# Antibody variants against an Lsr2 DNA-binding domain protein

The target is an Lsr2 DNA-binding domain-containing protein from Actinomadura.

Target sequence: MITMSDVYERDEWETDLSYARRIAHVEYGRRLRAWAKEKGLSVNERGRIPSAVMAMYGEATGDDLTTMLARIDREHGQPGAD

Starting antibody Fv, numbered sequentially along each chain: VH: QVQLVQSGAEVKKPGSSVKVSCKASGYTFTYYDISWVRQAPGQGLEWMGRIDPVDGDTNYAQKFQGRVTITADKSTSTAYMELSSLRSEDTAVYYCARHDLFVTSEDDPTYWGQGTTVTVSS VL: QSVLTQPPSASGTPGQRVTISCSGSSSNIGLGDVNWYQQLPGTAPKLLIYDNNKRPRGVPDRFSGSKSGTSASLAISGLQSEDEADYYCAAWDNSSNIDVFGGGIKLTVL

Predicted complex (target, then binder):
């Protein structure tokens, strides 16, 4: 059985940036699925999240993966990104 | 640019196994599922299974459950599909394809490997 | 047997508009996103449409996709001889957590 702690292990080839971005994806998925369960929406625990569900989630909560990834990129990579 | 490069053609005898590789490049390997799809001669596309390369989580089509094993090696950005107990009806072209795992960006289309022909004959 | 239903063939003449249909269920086309693939003989499938109606870079705007309820459509306007190919719809099925395909439709350009 694979545990959630396995997904948080940093791989040796990962940079700070690539690890931070990967964790952001994992955690976004977890938050969205928890929200969907609370709202009674049918979303699988693993696999693809329908685009309509992502849109509903962003509208309802303001949680936007693109914005979060841009912040992470500024913190770890691109000069002058604020 | 995104590329999925598969291993070469295989000729196998009934009862044996085949392991096809799919080397990914041009993107962050762990952001997307890799799925395996086959196409027998003159037939349509048939989905076999997928893997989440982050933690190795898999789903298999019921038809292949017990015979297919899909794995991924994050260090080499390579996915594998192994099909055991081969029969003549497993003769097909086997494709890997990249699919979104979590949240799609507006530019996350599906990409396909070039295909690997597996011929099962006695 | 394919999970999504497509007619086995369609035809048109150069310059015409052709619409290719795909029927599914609430758990796949209804809830999920639809992709369309073009497959020329002897080649891997090529993505034409993703997320119901979006075109990847390089796909001409004469290809368009839509969905309504549990059905999806691919429209090809200004039909050209090179459009002769097999076309597959696909969707993620949320109840079984797998991709499902249509059986494919052979488009002939007369």
């Amino acid at each position: 059985m694979i545990t959630m702690s396995d997904v948080y292990e940093r791989d040796e080839w990962e940079t700070d940036l690539s690890y931070a971005r990967r964790i952001a994806h994992v955690e976004y998925g977890r938050r969205l699925r928890a929200w969907a369960k609370e709202k009674g929406l049918s979303v699988n625990e693993r696999g693809r999240i329908p685009s309509a569900v992502m849109a509903m989630y962003g509208e309802a909560t303001g949680d936007d993966l693109t914005t979060m990834l841009a912040r992470i990129d500024r913190e770890h990579g691109q000069p002058g990104a604020d | 640019q995104v590329q999925l490069v598969q291993s070469g053609a295989e000729v196998k005898k009934p009862g044996s196994s085949v392991k096809v590789s799919c080397k990914a490049s041009g993107y962050t390997f762990t952001y997307y599922d890799i799925s395996w799809v086959r196409q027998a001669p003159g037939q349509g596309l048939e989905w076999m299974g997928r893997i989440d390369p982050v933690d190795g989580d898999t789903n298999y089509a019921q038809k292949f459950q017990g015979r297919v094993t899909i794995t991924a090696d994050k260090s080499t950005s390579t996915a594998y599909m192994e099909l055991s107990s081969l029969r003549s009806e497993d003769t097909a072209v086997y494709y890997c394809a990249r699919h979104d795992l979590f949240v799609t960006s507006e530019d996350d289309p599906t990409y396909w490997g070039q295909g690997t022909t597996v011929t099962v004959s006695s | 047997q394919s999970v999504l239903t497509q007619p086995p063939s369609a035809s048109g003449t150069p310059g015409q508009r052709v619409t290719i249909s795909c029927s599914g269920s609430s758990s796949n086309i209804g809830l999920g996103d639809v992709n369309w693939y073009q497959q020329l003989p002897g080649t891997a499938p090529k993505l034409l449409i993703y997320d119901n109606n979006k075109r990847p870079r390089g796909v001409p705007d004469r290809f368009s996709g839509s969905k309504s309820g549990t059905s999806a459509s691919l429209a090809i306007s200004g039909l050209q001889s090179e459009d002769e190919a097999d076309y597959y719809c696909a969707a993620w099925d949320n109840s079984s957590n797998i991709d499902v395909f249509g059986g494919g439709i052979k488009l002939t350009v007369l």

All structures and outcomes here come from computation, not from experiment.

## 1. VH Tyr31 and Thr104

Problem: What follows from mutating VH tyrosine 31 to asparagine in CDR-H1 and threonine 104 to tyrosine in CDR-H3?

Solution: The variant is inferior by the score, so the starting design remains the incumbent. VH Tyr31 lay against target Arg21, Arg22 and His25, while VH Thr104 grazed target Met54. The variant cannot be placed reliably, and neither mutation can be blamed alone.

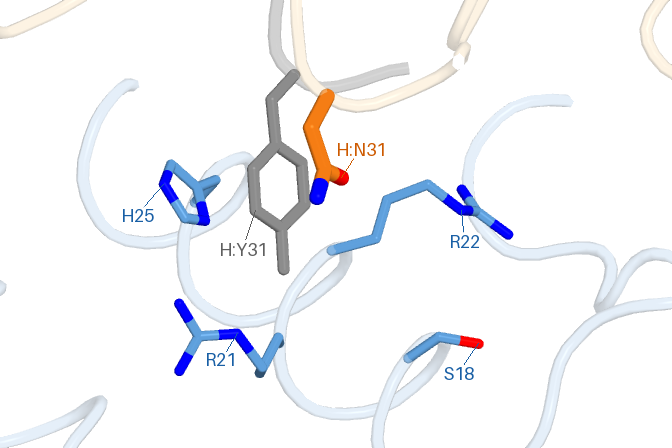
VH tyrosine 31 to asparagine, overlaid on the earlier pose near target Arg21, Arg22 and His25, with the old side chain gray, the new orange and the target blue. Here and below, any dashes link polar atoms that lie close in one sampled model; the text follows the consensus of the predictions, so the two can differ.

## 2. VH Asp57

Problem: Does VH aspartate 57 to glutamate, in CDR-H2, matter?

Solution: It is predicted to be harmless, and the incumbent stays. The longer acid still touches target Arg46 but loses the salt bridge, suggesting that this particular bridge is dispensable.

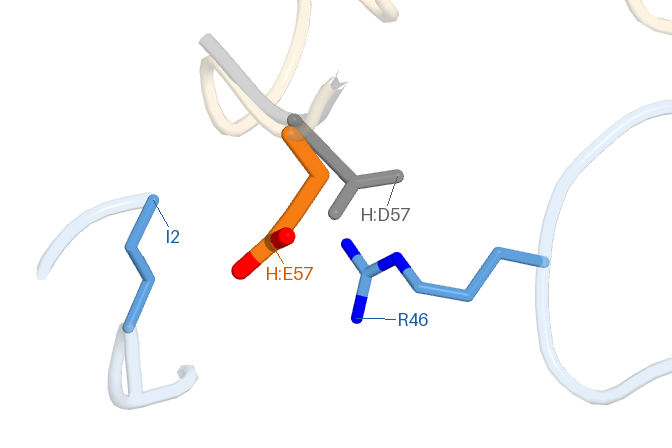
VH aspartate 57 to glutamate, with target Ile2 and Arg46.

## 3. VH Thr104

Problem: How does VH threonine 104 to valine fare?

Solution: It ties with the incumbent and is not kept. Replacing hydroxyl with methyl adds target Leu65 and Thr66 to Met54 as neighbours, but the contacts remain glancing.

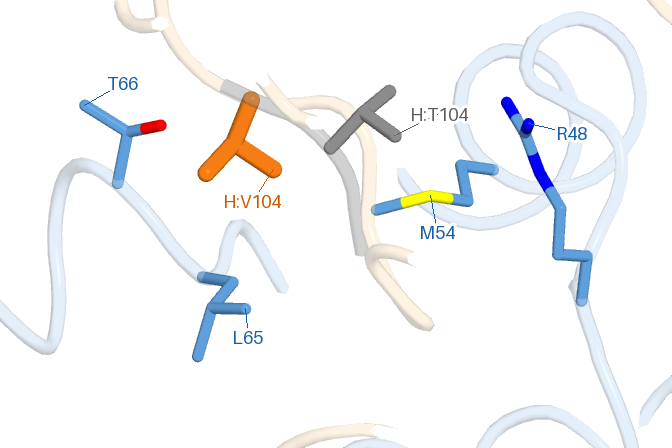
VH threonine 104 to valine, with target Met54, Leu65 and Thr66.

## 4. VH Val54 and Asp57

Problem: What if CDR-H2 takes both VH valine 54 to isoleucine and aspartate 57 to methionine?

Solution: Predicted affinity is about the same, and neither is retained. Isoleucine preserves the packing on target Val7, and methionine rests on target Arg46 without the salt bridge. New VL contacts with target Ser42, Pro50 and Ala52 bring no net gain.

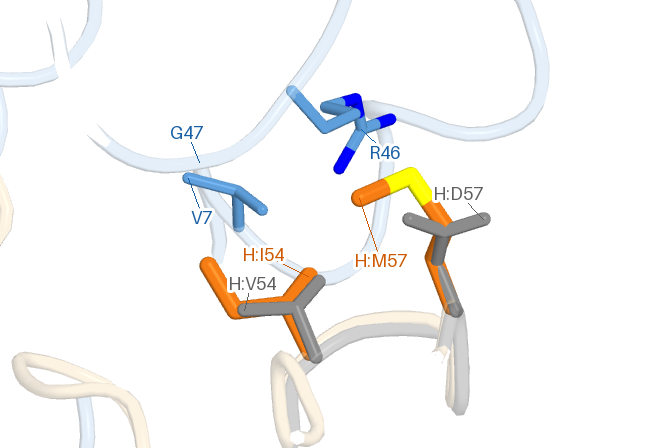
VH valine 54 to isoleucine and aspartate 57 to methionine near target Val7 and Arg46, with the old binder overlaid on the new pose.

## 5. VH Gly56 and VL Asn94

Problem: What comes of VH glycine 56 to asparagine in CDR-H2 with VL asparagine 94 to aspartate in CDR-L3?

Solution: The pair is predicted to be harmful and is dropped. VH Gly56 had no stable contact, while the VL Asn94 backbone hydrogen-bonded to target Asn44. With no dependable model of the new complex, the cause stays open.

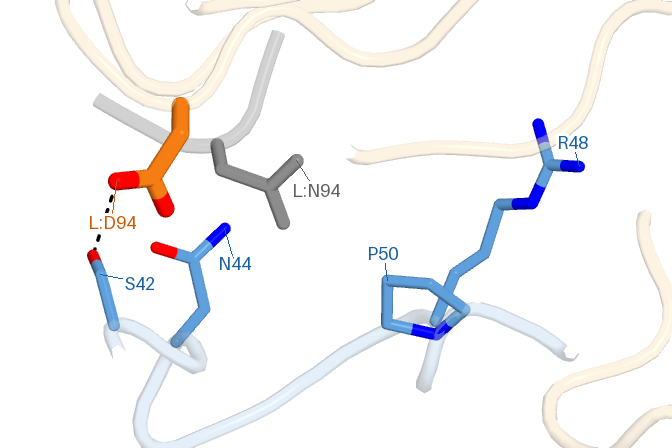
VL asparagine 94 to aspartate, with target Ser42, Asn44 and Pro50.

## 6. VH Asp100

Problem: What does VH aspartate 100 to phenylalanine do in CDR-H3?

Solution: It is level by the score, so the incumbent stands. Aspartate only brushed target Arg48, and the ring finds no lasting partner. Elsewhere, VH Asp52 loses its salt bridge to target Arg46.

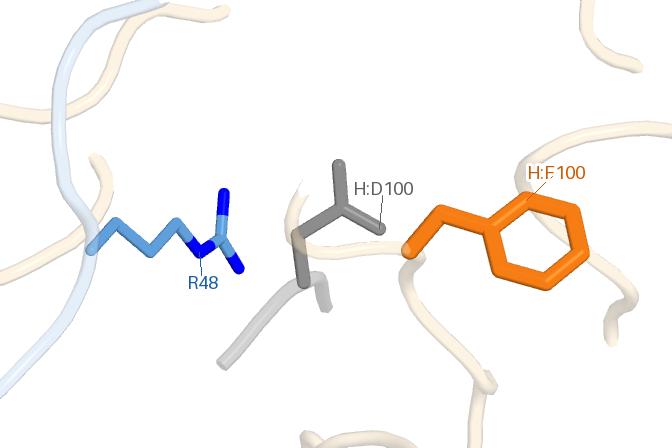
VH aspartate 100 to phenylalanine, with target Arg48.

## 7. VL Asp33

Problem: How does VL aspartate 33 to threonine, in CDR-L1, compare?

Solution: It is expected to reduce affinity and is set aside. Aspartate hydrogen-bonded to both the backbone and side chain of target Ser51. Shorter, neutral threonine may be unable to do this, though the variant's pose is too uncertain to tell.

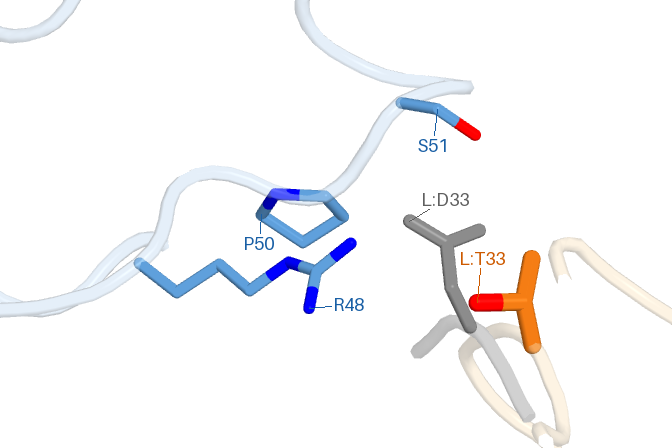
VL aspartate 33 to threonine, overlaid on the earlier pose near target Arg48, Pro50 and Ser51.

## 8. VH Val54

Problem: What is the effect of VH valine 54 to serine?

Solution: It is predicted to be harmless but is not adopted. Packing on target Val7 disappears, while VH His99 gains a hydrogen bond to target Arg48. The lost contact may be minor, or offset by that gain.

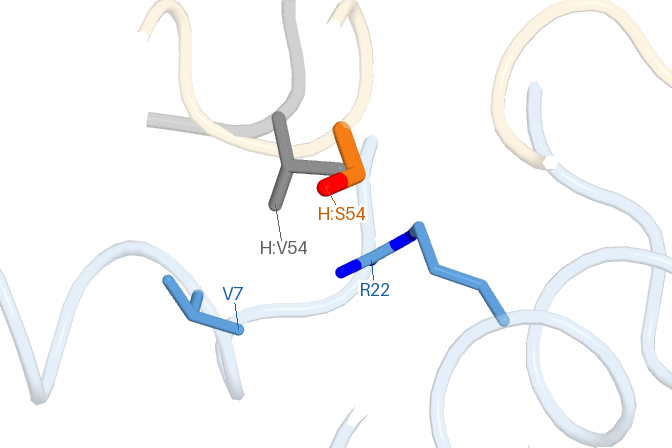
VH valine 54 to serine, with target Val7 and Arg22.

## 9. VH Asp57

Problem: What happens on trimming VH aspartate 57 to alanine?

Solution: Expected affinity hardly moves, and the incumbent remains. Alanine still touches target Arg46, but the bridges from VH positions 52 and 57 vanish. In possible compensation, VH Asp33 pairs with target Arg48 and VL Leu31 meets target Pro50.

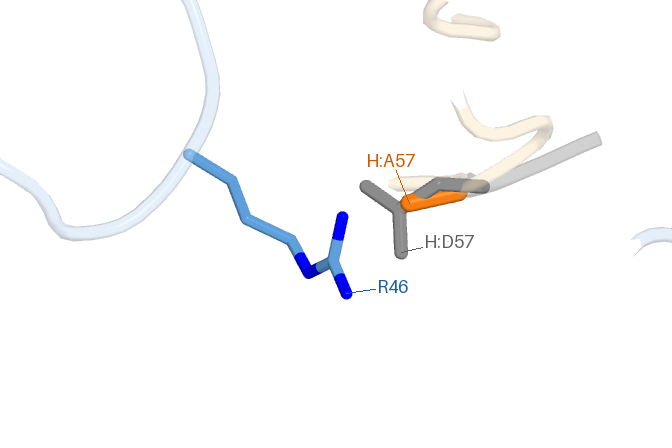
VH aspartate 57 to alanine, with target Arg46.

## 10. VH Tyr31

Problem: How does VH tyrosine 31 to isoleucine fare?

Solution: It is far superior by the score and becomes the incumbent. Isoleucine keeps the contacts with target Arg22 and His25 and gives up Arg21. A compact hydrophobic side chain may seat against this helix more easily than a bulky ring, although these contacts alone do not explain so large a gain.

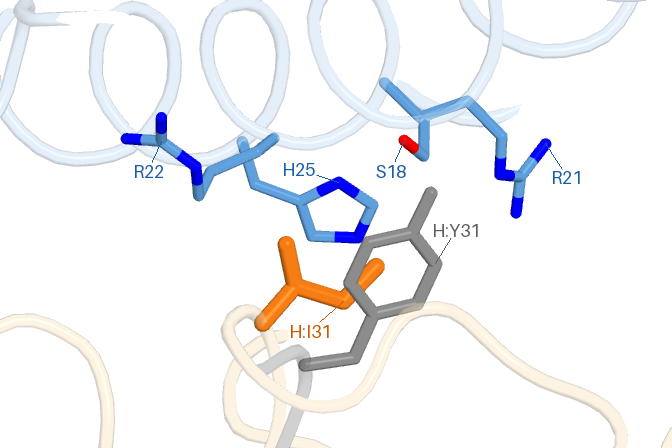
VH tyrosine 31 to isoleucine, with target Arg21, Arg22 and His25.

## 11. VH Asp55

Problem: Does VH aspartate 55 to glutamate, in CDR-H2, matter?

Solution: It is predicted to be harmful, so aspartate stays. Glutamate still bridges to target Arg46 but leaves target Ile2, and VH Asp52 loses its own bridge. The extra methylene may disturb the local fit despite preserving the charge.

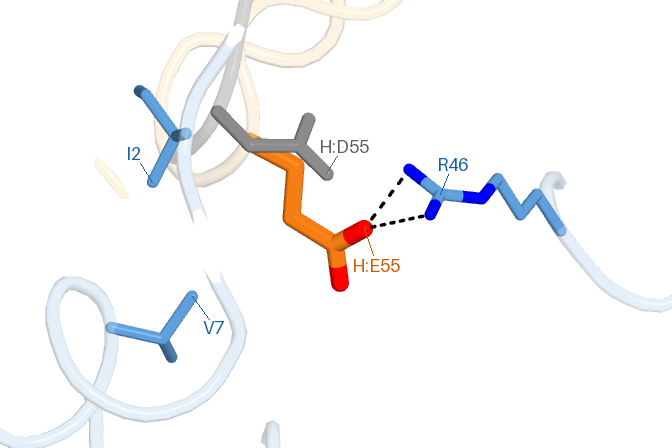
VH aspartate 55 to glutamate, with target Ile2, Val7 and Arg46.

## 12. VH Phe102 and VL Asp33

Problem: What follows from VH phenylalanine 102 to histidine, in CDR-H3, with VL aspartate 33 to alanine?

Solution: The pair is expected to reduce affinity and is discarded. Phenylalanine nestled among target His25, Tyr28, Gly29, Ile49, Met54 and Leu65, whereas the more polar histidine keeps only Leu65. Alanine bonds to target Ser51 only through its own backbone. The antibody also shifts, and VH Leu101 leaves target Gly47. Either mutation could be responsible.

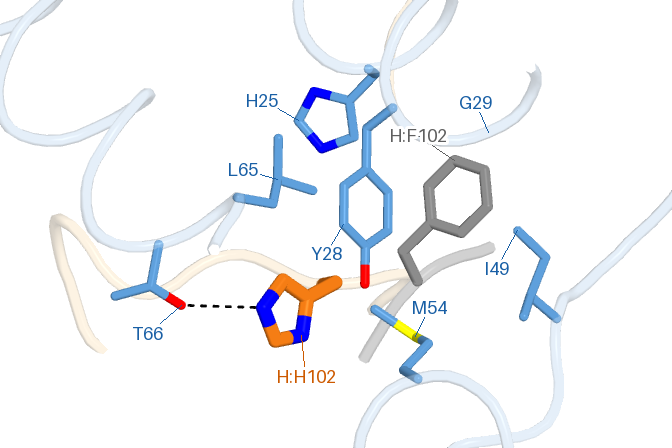
VH phenylalanine 102 to histidine, with target His25, Tyr28, Ile49, Met54 and Leu65.

## 13. VH Thr28 and VL Asn97

Problem: What comes of VH threonine 28 to glutamate in CDR-H1 with VL asparagine 97 to serine in CDR-L3?

Solution: Together they are predicted to be helpful, and both carry forward. Glutamate packs against target Ser18, which threonine only skimmed, and the smaller serine retains a hydrogen bond to target Asn44. VL Trp92 and Asn94 gain hydrogen bonds to target Asn44 and Ser42 respectively, while VH Val54 leaves target Val7. The richer polar network may help, but neither mutation is tested alone.

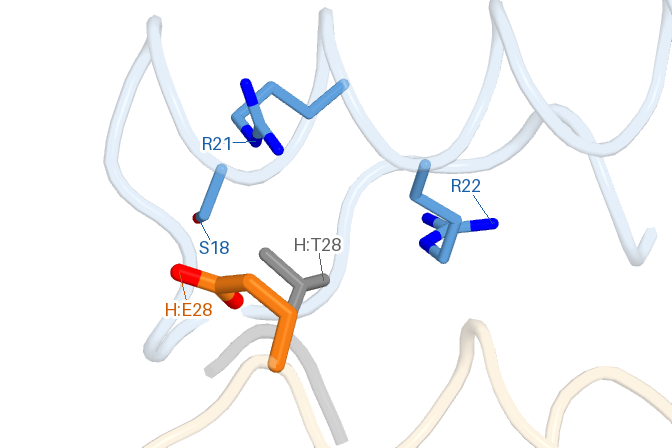
VH threonine 28 to glutamate, with target Ser18, Arg21 and Arg22.

## 14. VH Asp33

Problem: What does VH aspartate 33 to glutamate do in CDR-H1?

Solution: It is expected to enhance affinity and joins the incumbent. Either acid scarcely reaches target Gly47, so the benefit is probably indirect. VH Arg50 now packs against target Gly47, and VH His99 both leans on and hydrogen-bonds to target Arg48, although VL Asn94 loses its bond to target Ser42.

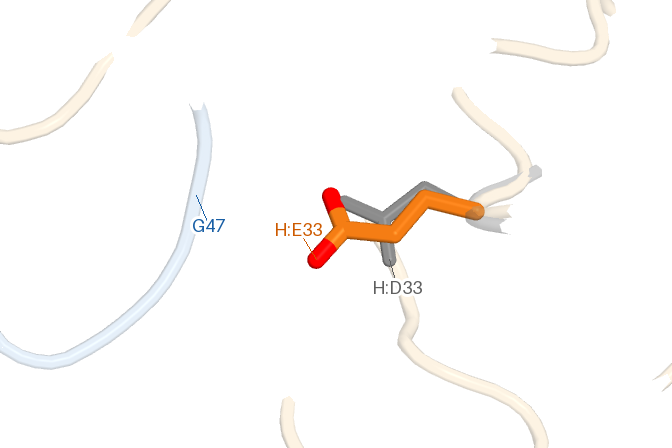
VH aspartate 33 to glutamate, with target Gly47.

## 15. VL Leu31

Problem: How does VL leucine 31 to aspartate, in CDR-L1, compare?

Solution: It is about equal by the score and is not kept. Leucine grazed target Ser42 and Pro50, and aspartate grazes only Pro50, so little seems to depend on these contacts.

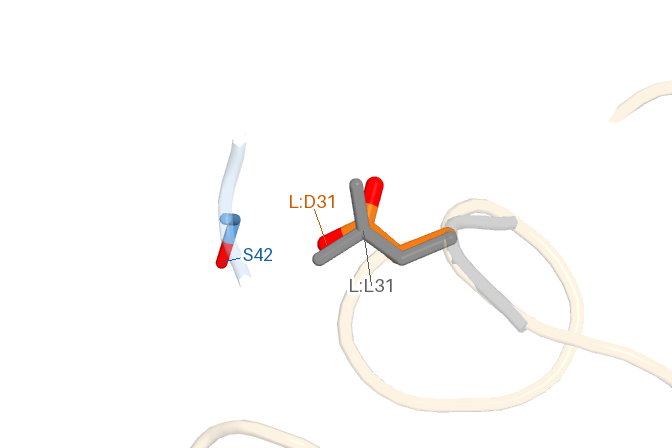
VL leucine 31 to aspartate, with target Ser42.

## 16. VH Phe102 and VL Leu31

Problem: What if VH phenylalanine 102 to tyrosine accompanies VL leucine 31 to tyrosine?

Solution: The pair is predicted to be harmless, leaving the incumbent in place. VH Tyr102 keeps the ring's partners except target Ile49. VL Tyr31 lies against target Ser42 and Pro50 and hydrogen-bonds to that serine's backbone. The mutations may each be neutral, or may cancel.

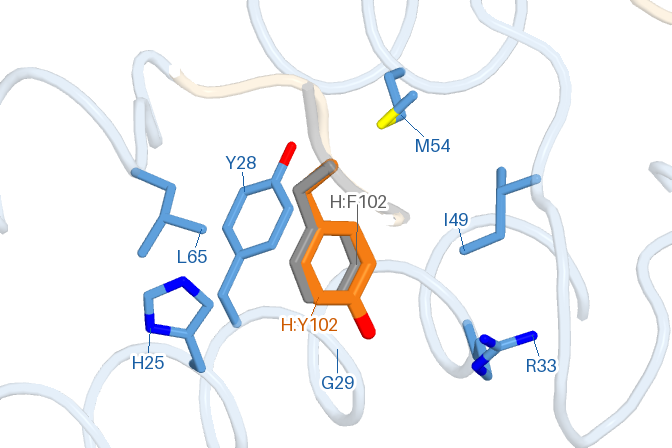
VH phenylalanine 102 to tyrosine, with target His25, Tyr28, Ile49, Met54 and Leu65.

## 17. VL Trp92 and Asn94

Problem: What results when CDR-L3 takes VL tryptophan 92 to arginine and asparagine 94 to isoleucine?

Solution: The variant is inferior by the score and is not retained. Both positions lose their hydrogen bonds to target Asn44, and tryptophan's packing on target Gly47 and Arg48 disappears, as do the contacts of VH Arg50 and His99. Arginine's bond to the target Arg46 backbone and isoleucine's packing along the loop do not compensate. Added positive charge may suit this arginine-rich loop poorly, but the two effects cannot be separated.

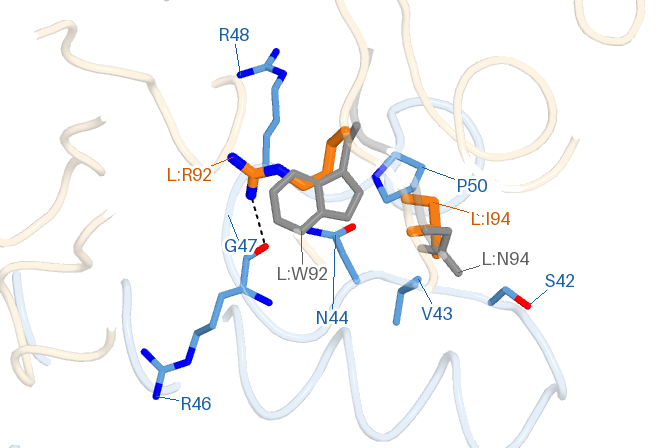
VL tryptophan 92 to arginine and asparagine 94 to isoleucine, with target Ser42, Asn44, Arg46, Gly47 and Arg48.

## What the predictions favor

The best design, far superior to the start by the score, combines VH Glu28, Ile31 and Glu33 with VL Ser97.

Final sequence: VH: QVQLVQSGAEVKKPGSSVKVSCKASGYEFTIYEISWVRQAPGQGLEWMGRIDPVDGDTNYAQKFQGRVTITADKSTSTAYMELSSLRSEDTAVYYCARHDLFVTSEDDPTYWGQGTTVTVSS VL: QSVLTQPPSASGTPGQRVTISCSGSSSNIGLGDVNWYQQLPGTAPKLLIYDNNKRPRGVPDRFSGSKSGTSASLAISGLQSEDEADYYCAAWDNSSSIDVFGGGIKLTVL

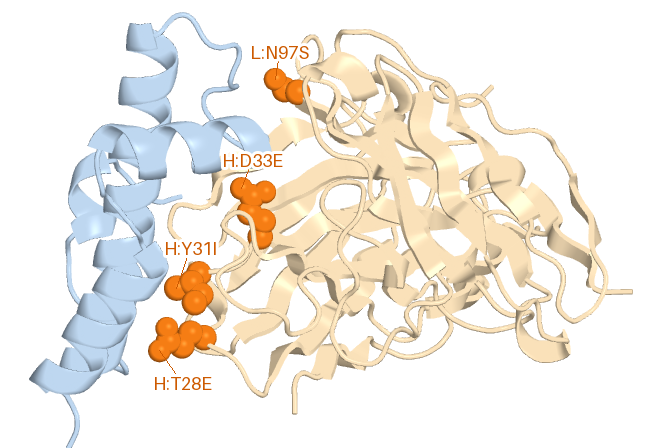
The whole final complex, with the target pale blue, the binder pale orange and side chains that differ from the start as orange spheres.

Against the target's helices, the predictions favor compact, hydrophobic isoleucine at VH 31 and phenylalanine at VH 102, where tyrosine also appears tolerated.

Along the target's basic loop, they favor acids and hydrogen bonds. VH Asp52, Asp55 and Asp57 surround target Arg46, with position 55 preferring aspartate to glutamate and position 57 proving permissive. VH His99, VH Leu101, VL Trp92 and VL Asp99 hold target Arg48, apparently aided by glutamate at VH 33. VL Trp92, Asn94 and Ser97 bond to target Asn44, and VL Asp33 anchors target Ser51.

The single changes to avoid are tyrosine at VH 31, glutamate at VH 55 and threonine at VL 33. Histidine at VH 102 and arginine at VL 92 are suspect, though only from paired mutations. The substitutions tried at VH 54, 57, 100 and 104 and at VL 31 offer no predicted gain.